Student: The target is molybdenum cofactor guanylyltransferase from Hahella sp. CCB-MM4: MKGLILAGGEGSRAGGRDKGLLKWRGIPLASHIAEAMGATCQDILISCNRHLDEYSAITPHCFQDIDTSIKGPLAGLFTAWHYFPDSWFLISACDTPMLTMEYSRRMCSSLPKGNAQVAWDGERRQYLHCLLRPESYPVLKEYLENGGKNVRGWLELLEPELVDFSDCPQLFTNINTLQQLDELDQA

The starting minibinder is: QRLRIERFQSIAENTHLLVFRSASGKRYRFRLELLPGLRFRLVDGPKKYDFDSFRDVREFVNRNFQ

Co-folded model of the target and the binder:
């Protein structure tokens, strides 16, 4: 099983730098996430299209999209499966620095009967926090060939099981929300 | 005796550093080039080998290196 951090999308920018390289408590967001996954995943991969030297300092496995016609997070996932078509992937977005080993422990403690399971925070499905069986790869290829682009749309085709995180929804707090909370505390 | 990918890193457009490590700790260092059609060229010093998939690259390395 491999961990995959999706840091290659245009929506991952903040102030001219990738969100994955922003710091929370002095540590890059991608480093927080890699640590959270490292207890259960043999390798941590980072999908990134810029700042390759900085991401390579976080993990030895970092790569650009192999098909630039694919947009968004599915480009990184397709690239990862193109290299490792038989691998399970534990997925994380690059902007959730509150993630801990509880994410990877719980997601990996019981494998899905089908092709996918998705974290549920008590209110919404976290579509960029999921565990994917390698049999999902042919479904992804067909989805992309048919013009599909949306991560949610693809994952719903897999009929994912839910993994309950309603007792610790703060794991999925993104950096933008944390910054807003810091501003309110300082008011 | 399966070699482990120790490093797989894009270093330039269509070029990757690829390092395999044996169980004994010996390292084998290659350059991997992405060719048109999502094909690959493995570069080992003066030698170059073309493959249709990354799986074939890994199998070649496992077959020919220890």
């Amino acid at each position: 099983m491999k961990g995959l951090i999706l840091a290659g999308g245009e929506g991952s920018r903040a102030g001219g730098r990738d969100k994955g390289l922003l710091k929370w408590r002095g540590i890059p967001l991608a480093s927080h996430i890699a640590e959270a996954m490292g207890a259960t995943c043999q390798d941590i991969l980072i999908s990134c299209n810029r700042h390759l030297d900085e991401y390579s300092a976080i993990t030895p496995h970092c790569f650009q999209d192999i098909d630039t016609s694919i947009k968004g997070p599915l480009a990184g996932l397709f690239t990862a499966w193109h290299y490792f078509p038989d691998s399970w992937f534990l997925i994380s977005a690059c902007d959730t620095p509150m993630l801990t080993m509880e994410y990877s422990r719980r997601m990996c403690s019981s494998l899905p009967k089908g092709n996918a399971q998705v974290a549920w925070d008590g209110e919404r499905r976290q579509y960029l926090h999921c565990l994917l069986r390698p049999e999902s790869y042919p479904v992804l290829k067909e989805y992309l060939e048919n013009g599909g682009k949306n991560v949610r749309g693809w994952l719903e085709l897999l009929e994912p099981e839910l993994v309950d995180f309603s007792d610790c929804p703060q794991l999925f707090t993104n950096i933008n929300t944390l910054q807003q909370l810091d501003e309110l505390d300082q008011a | 005796q399966r070699l482990r990918i120790e490093r797989f890193q894009s270093i330039a457009e269509n070029t990757h550093l690829l390092v395999f490590r044996s169980a004994s700790g010996k390292r084998y260092r290659f350059r991997l080039e992405l060719l048109p059609g999502l094909r690959f060229r493995l570069v080992d010093g003066p030698k170059k080998y073309d493959f249709d998939s990354f799986r074939d690259v890994r199998e070649f390395v496992n077959r020919n290196f220890q």

Tutor: Every structure and outcome here is a computed prediction, with no experiment to confirm it.

Student: Binder Q9 hydrogen-bonds to target S56 and rests against S56 and C62. Is Q9Y predicted to harm or help the complex?

Tutor: To harm it badly. The mutant has no reliable pose. A rigid aromatic ring may be unable to reproduce glutamine's fit and hydrogen bond.

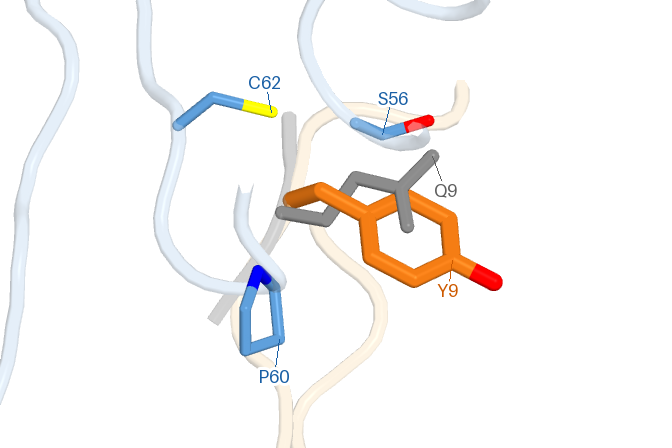
Q9Y is overlaid on the earlier pose near S56, P60 and C62, with the old side chain gray, the new one orange and target residues blue. Dashes in these pictures mark polar contacts in a single prediction; the discussion ignores those that don't recur across predictions.

Student: Suppose someone swaps in Q9V/S10N/L38W. Binder S10 touches target L52, F63 and Q64 and hydrogen-bonds to the backbones of C62 and Q64, while binder L38 lies against target I66, F78 and H82. Is that a predicted upgrade?

Tutor: No, a steep downgrade, with no dependable placement. Valine cannot make Q9's side-chain hydrogen bond and the other two replacements add bulk, but their effects cannot be separated.

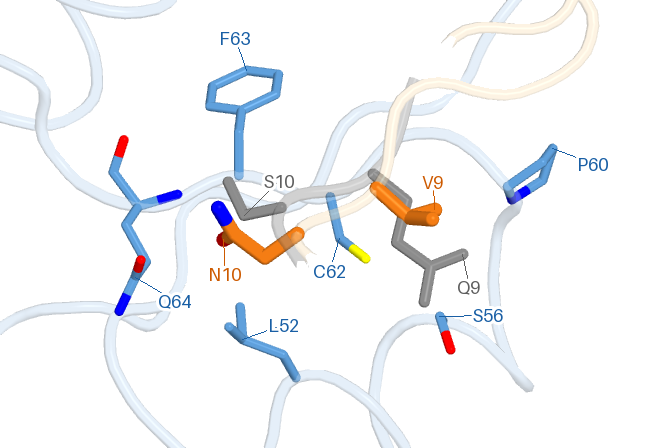
Q9V and S10N are overlaid on the earlier pose near target L52, S56, C62 and Q64.

Student: Binder A12 only grazes target Q64. Is A12L a gain or a loss for predicted binding?

Tutor: Seemingly a large loss, and the pose becomes uncertain. So faint a contact does not explain it.

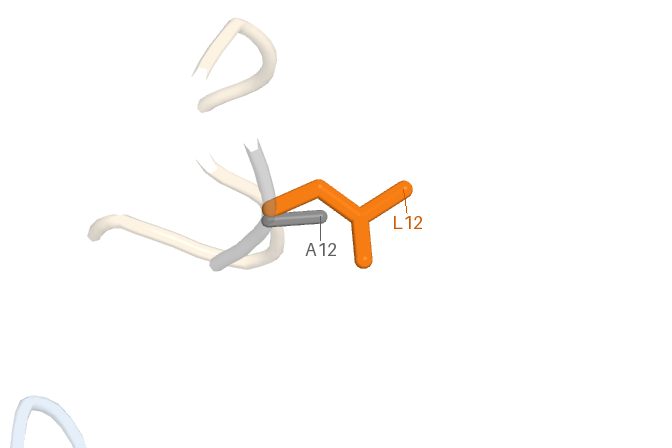
A12L is overlaid on the earlier pose, with no target residue near enough to draw.

Student: Binder R7 leans on target P60. Tell me whether R7Y gains or loses predicted affinity.

Tutor: It loses a great deal, and no convincing complex forms. Tyrosine can stack on proline, but arginine's flexibility or charge may matter more here.

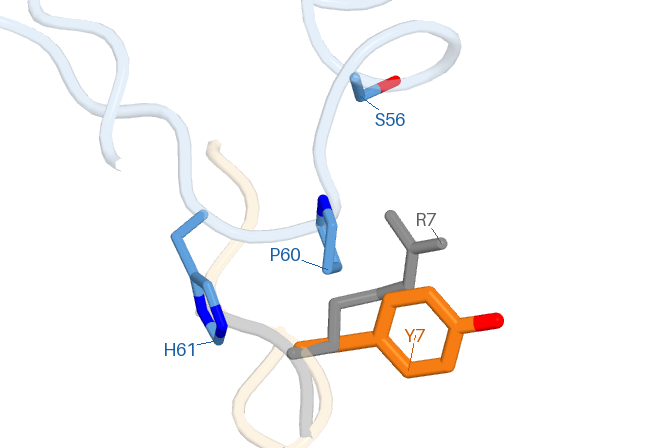
R7Y is overlaid on the earlier pose near target S56, P60 and H61.

Student: Binder L34 touches target I66. Would L34V be expected to bind more weakly than the starting design, or more strongly?

Tutor: More strongly, so it becomes the current lead. V34 still meets I66, and the contacts offer no clear explanation. Valine favors strands and may steady this one.

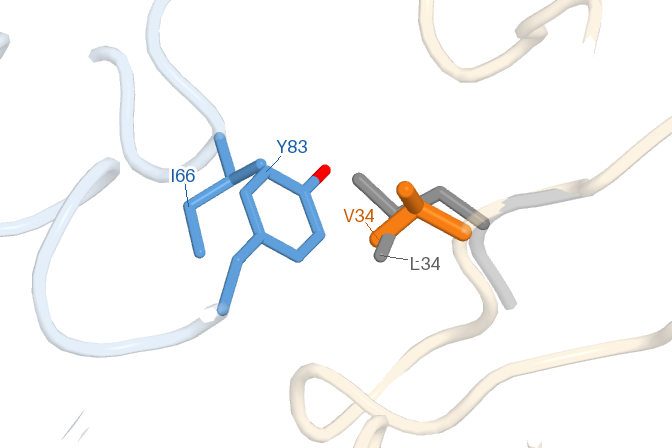
L34V is shown with target I66 and Y83.

Student: Back to binder S10, in the first strand beside target L52, F63 and Q64. Is S10Q alone harmful or helpful in the prediction?

Tutor: Very harmful. Q10 keeps serine's contacts and even adds a hydrogen bond to Q64, but binder I5 loses target F84 and binder L38 loses target F78. Accommodating the longer side chain may shift the binder away from those hydrophobic contacts.

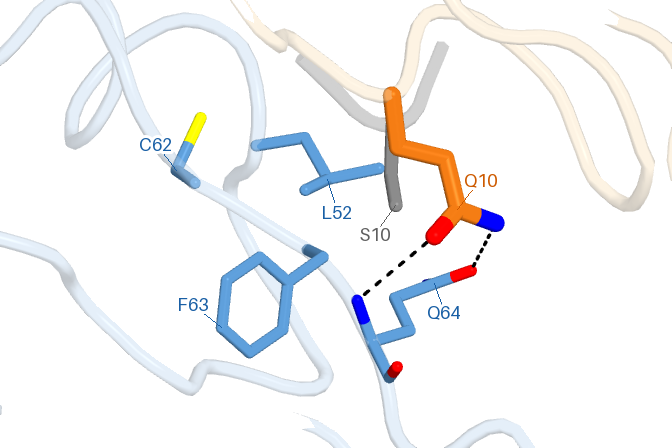
S10Q is shown with target L52, C62, F63 and Q64.

Student: Binder F54, in the helix, sits against target Y83 and F84. Would F54H be an upgrade for modelled binding?

Tutor: No, a downgrade. H54 touches both rings, and it and binder R58 each gain a hydrogen bond to the backbone of Y83. This aromatic patch probably values a nonpolar partner more than those bonds.

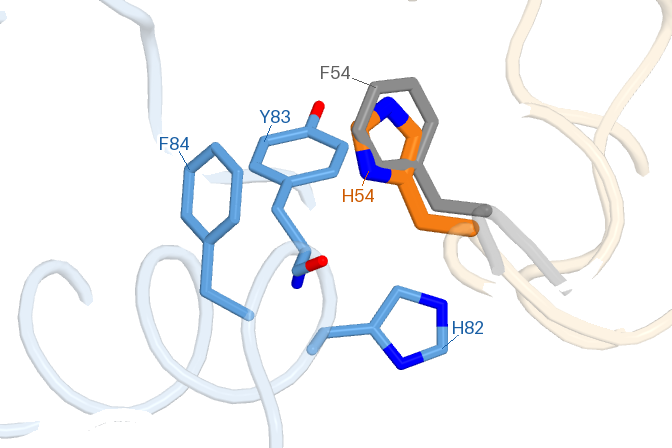
F54H is shown with target H82, Y83 and F84.

Student: In the current lead, binder L38 contacts target I66, F78 and H82, and its backbone hydrogen-bonds to H82. Do the predictions make L38M a gain or a loss?

Tutor: Seemingly a gain, and it is carried forward with L34V. M38 keeps all three neighbors but drops the hydrogen bond. Binder F8 and F54 also lose target F84, and binder F40 loses target H82. Flexible methionine may fit the hydrophobic patch more comfortably, though the contacts alone would not suggest an improvement.

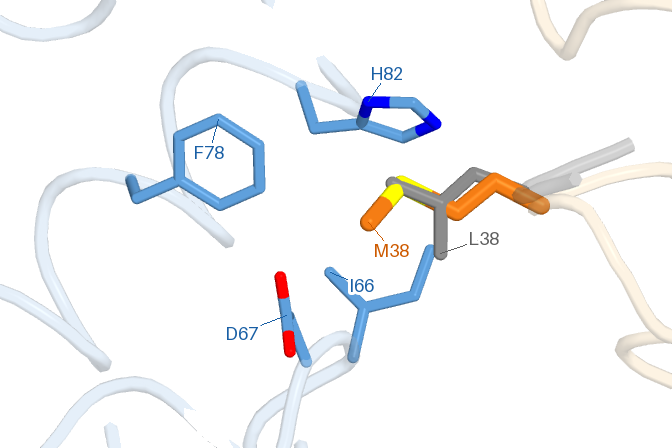
L38M is shown with target I66, D67, F78 and H82.

Student: Binder F8 pairs its backbone with target P60 and C62 and touches F63 and Y83. Binder S10 continues the pairing at C62, and binder H16 hydrogen-bonds to target Y83. Does F8L/S10A/H16Q gain or lose computed affinity?

Tutor: It loses heavily and has no trustworthy pose. Three interface residues change together, so this mutant cannot say which is responsible.

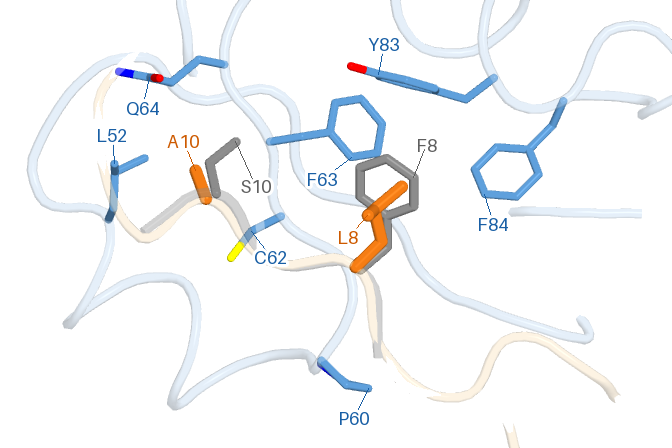
F8L and S10A are overlaid on the earlier pose near target C62, F63, Q64 and Y83.

Student: F8V/Q9F/F40Y changes that same F8, the Q9 that bonds to target S56, and binder F40, which now touches target I66 and Y83. Is its expected binding weaker than the current lead's, or stronger?

Tutor: Much weaker, most likely, with the binding mode unresolved. The ring at position 9 recalls Q9Y, although either other replacement could contribute.

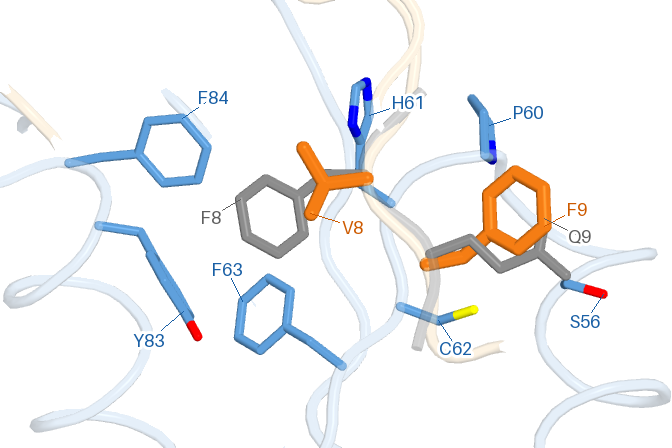
F8V and Q9F are overlaid on the earlier pose near target S56, C62, F63 and Y83.

Student: What about S10A by itself, at the serine that bonds to the backbones of target C62 and Q64? Is it modelled as harmful or helpful?

Tutor: Severely harmful, leaving no settled pose. Alanine lacks only the hydroxyl, which suggests that serine's bond to the Q64 backbone matters. Given S10Q as well, the site seems to need something both small and polar. S10A could also account for the result with F8L/S10A/H16Q.

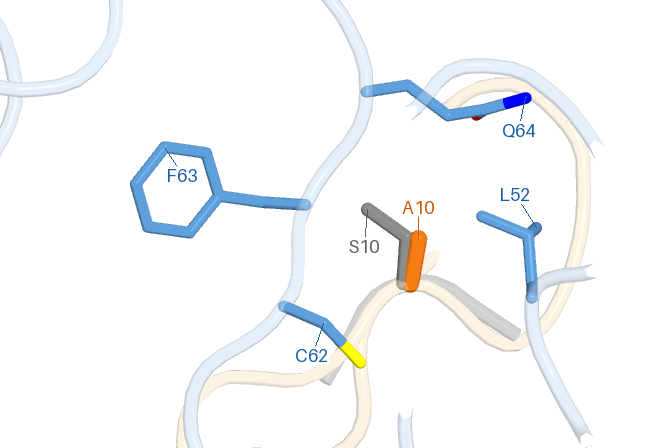
S10A is overlaid on the earlier pose near target L52, C62, F63 and Q64.

Student: Suppose we take F8L/E13K/E59A. Binder F8 lies against target F63 and Y83, binder E13 just brushes target Q64 from a loop, and binder E59 in the helix has no lasting target contact. Is that a predicted upgrade?

Tutor: Yes, and all three replacements join the current lead. L8 keeps the backbone pairing and both aromatic neighbors while also reaching target F84, and binder F40 regains target H82. K13 and A59 add no contacts. Leucine may nestle better among the rings, but its effect is not isolated.

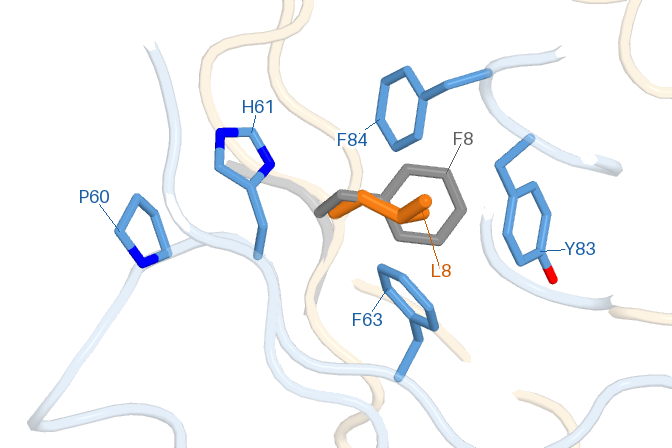
F8L is shown with target P60, H61, F63, Y83 and F84.

Student: Binder Q9 still bonds to target S56, binder F40 touches target I66, H82 and Y83, and binder R58 skims target Y83 and P85. Is Q9A/F40L/R58K a computed gain or loss?

Tutor: Seemingly a major loss, with the binder in a different pose. A9 has no stable contact, L40 moves to target P60 and H61, and K58 grazes target Q42. Removing a hydrogen bond and an aromatic anchor together may undo the original arrangement.

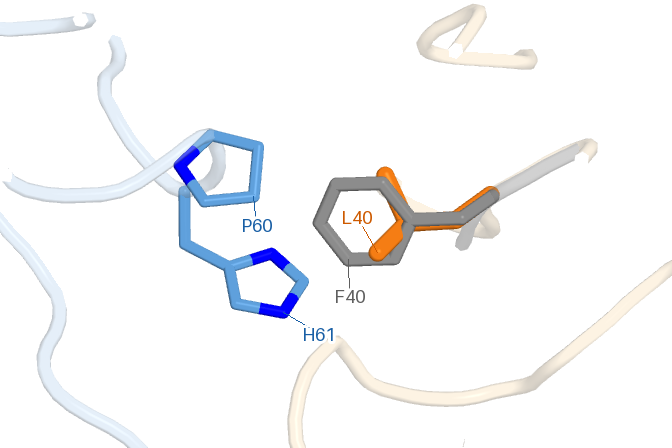
F40L is shown near target P60 and H61, with the old binder overlaid on the new pose.

Student: Binder L8 sits among target F63, Y83 and F84, binder S10 bonds to the target backbone, and binder N14 hardly reaches target Q64. Tell me whether L8A/S10E/N14Y gains or loses predicted affinity.

Tutor: It loses sharply, and the binder cannot be placed reliably. Alanine could leave a gap among the rings, and glutamate puts length and charge at a sensitive position, but the blame cannot be divided.

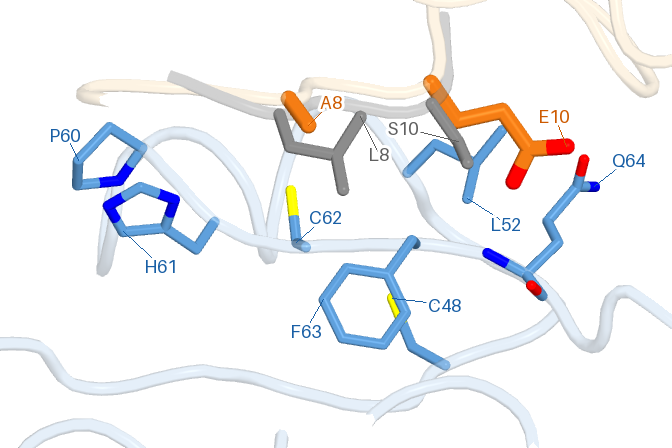
L8A and S10E are overlaid on the earlier pose near target L52, P60, C62, F63 and Q64.

Student: Binder K13 has only a glancing contact with target Q64. Would K13E be expected to bind more weakly than the current lead, or more strongly?

Tutor: Probably neither; they are roughly equal, and K13 stays. E13 is just as peripheral, so charge here seems unimportant. The earlier gain therefore probably comes from F8L, E59A or both.

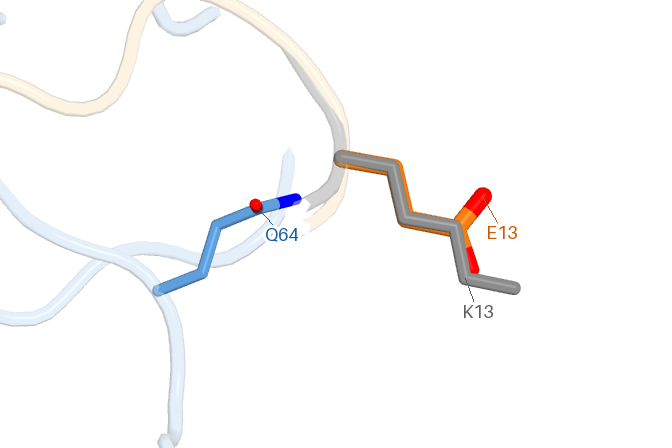
K13E is shown with target Q64.

Student: Binder S10 bonds to target C62 and Q64, binder A12 brushes target L52 and Q64, and binder V34 now only skims target I66 and Y83. Is S10G/A12F/V34I harmful or helpful to the predicted complex?

Tutor: Very harmful, with no credible pose. Losing the hydroxyl echoes S10A and enlarging position 12 echoes A12L, though no single replacement is isolated here.

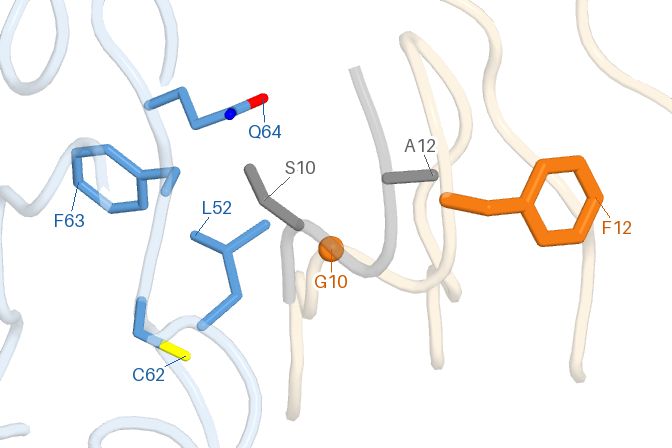
S10G and A12F are overlaid on the earlier pose near target L52, C62, F63 and Q64.

Student: Which design comes out best overall?

Tutor: The one carrying F8L/E13K/L34V/L38M/E59A, which is predicted to bind far better than the start and has a confidently modelled interface: QRLRIERLQSIAKNTHLLVFRSASGKRYRFRLEVLPGMRFRLVDGPKKYDFDSFRDVRAFVNRNFQ

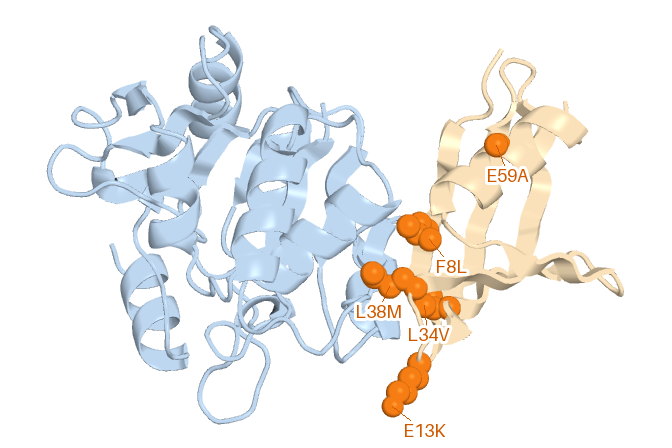
The final complex shows the target in pale blue and the binder in pale orange, with side chains that differ from the start as orange spheres.

Student: What does this target want from a binder?

Tutor: The predictions favor a binder strand that pairs with the target backbone at P60 and C62, using positions 8 and 10. Along it, they favor R7 against target P60, Q9 bonding to target S56, and above all the small, polar S10 beside target Q64.

They also favor nonpolar side chains over the target's hydrophobic patch. Binder L8 meets F63, Y83 and F84, binder I5 meets F84, binder M38 meets I66, F78 and H82, and the binder rings F40 and F54 flank Y83. Binder H16 adds a hydrogen bond to Y83, although it, I5 and F40 are not tested alone. Valine is preferred to leucine at binder position 34, and position 13 accepts either charge.

The predictions argue against tyrosine at binder positions 7 and 9, lengthening S10 or removing its hydroxyl, bulk at position 12, and histidine in place of F54. An added hydrogen bond is no guarantee of better predicted binding, especially when it disturbs the hydrophobic fit.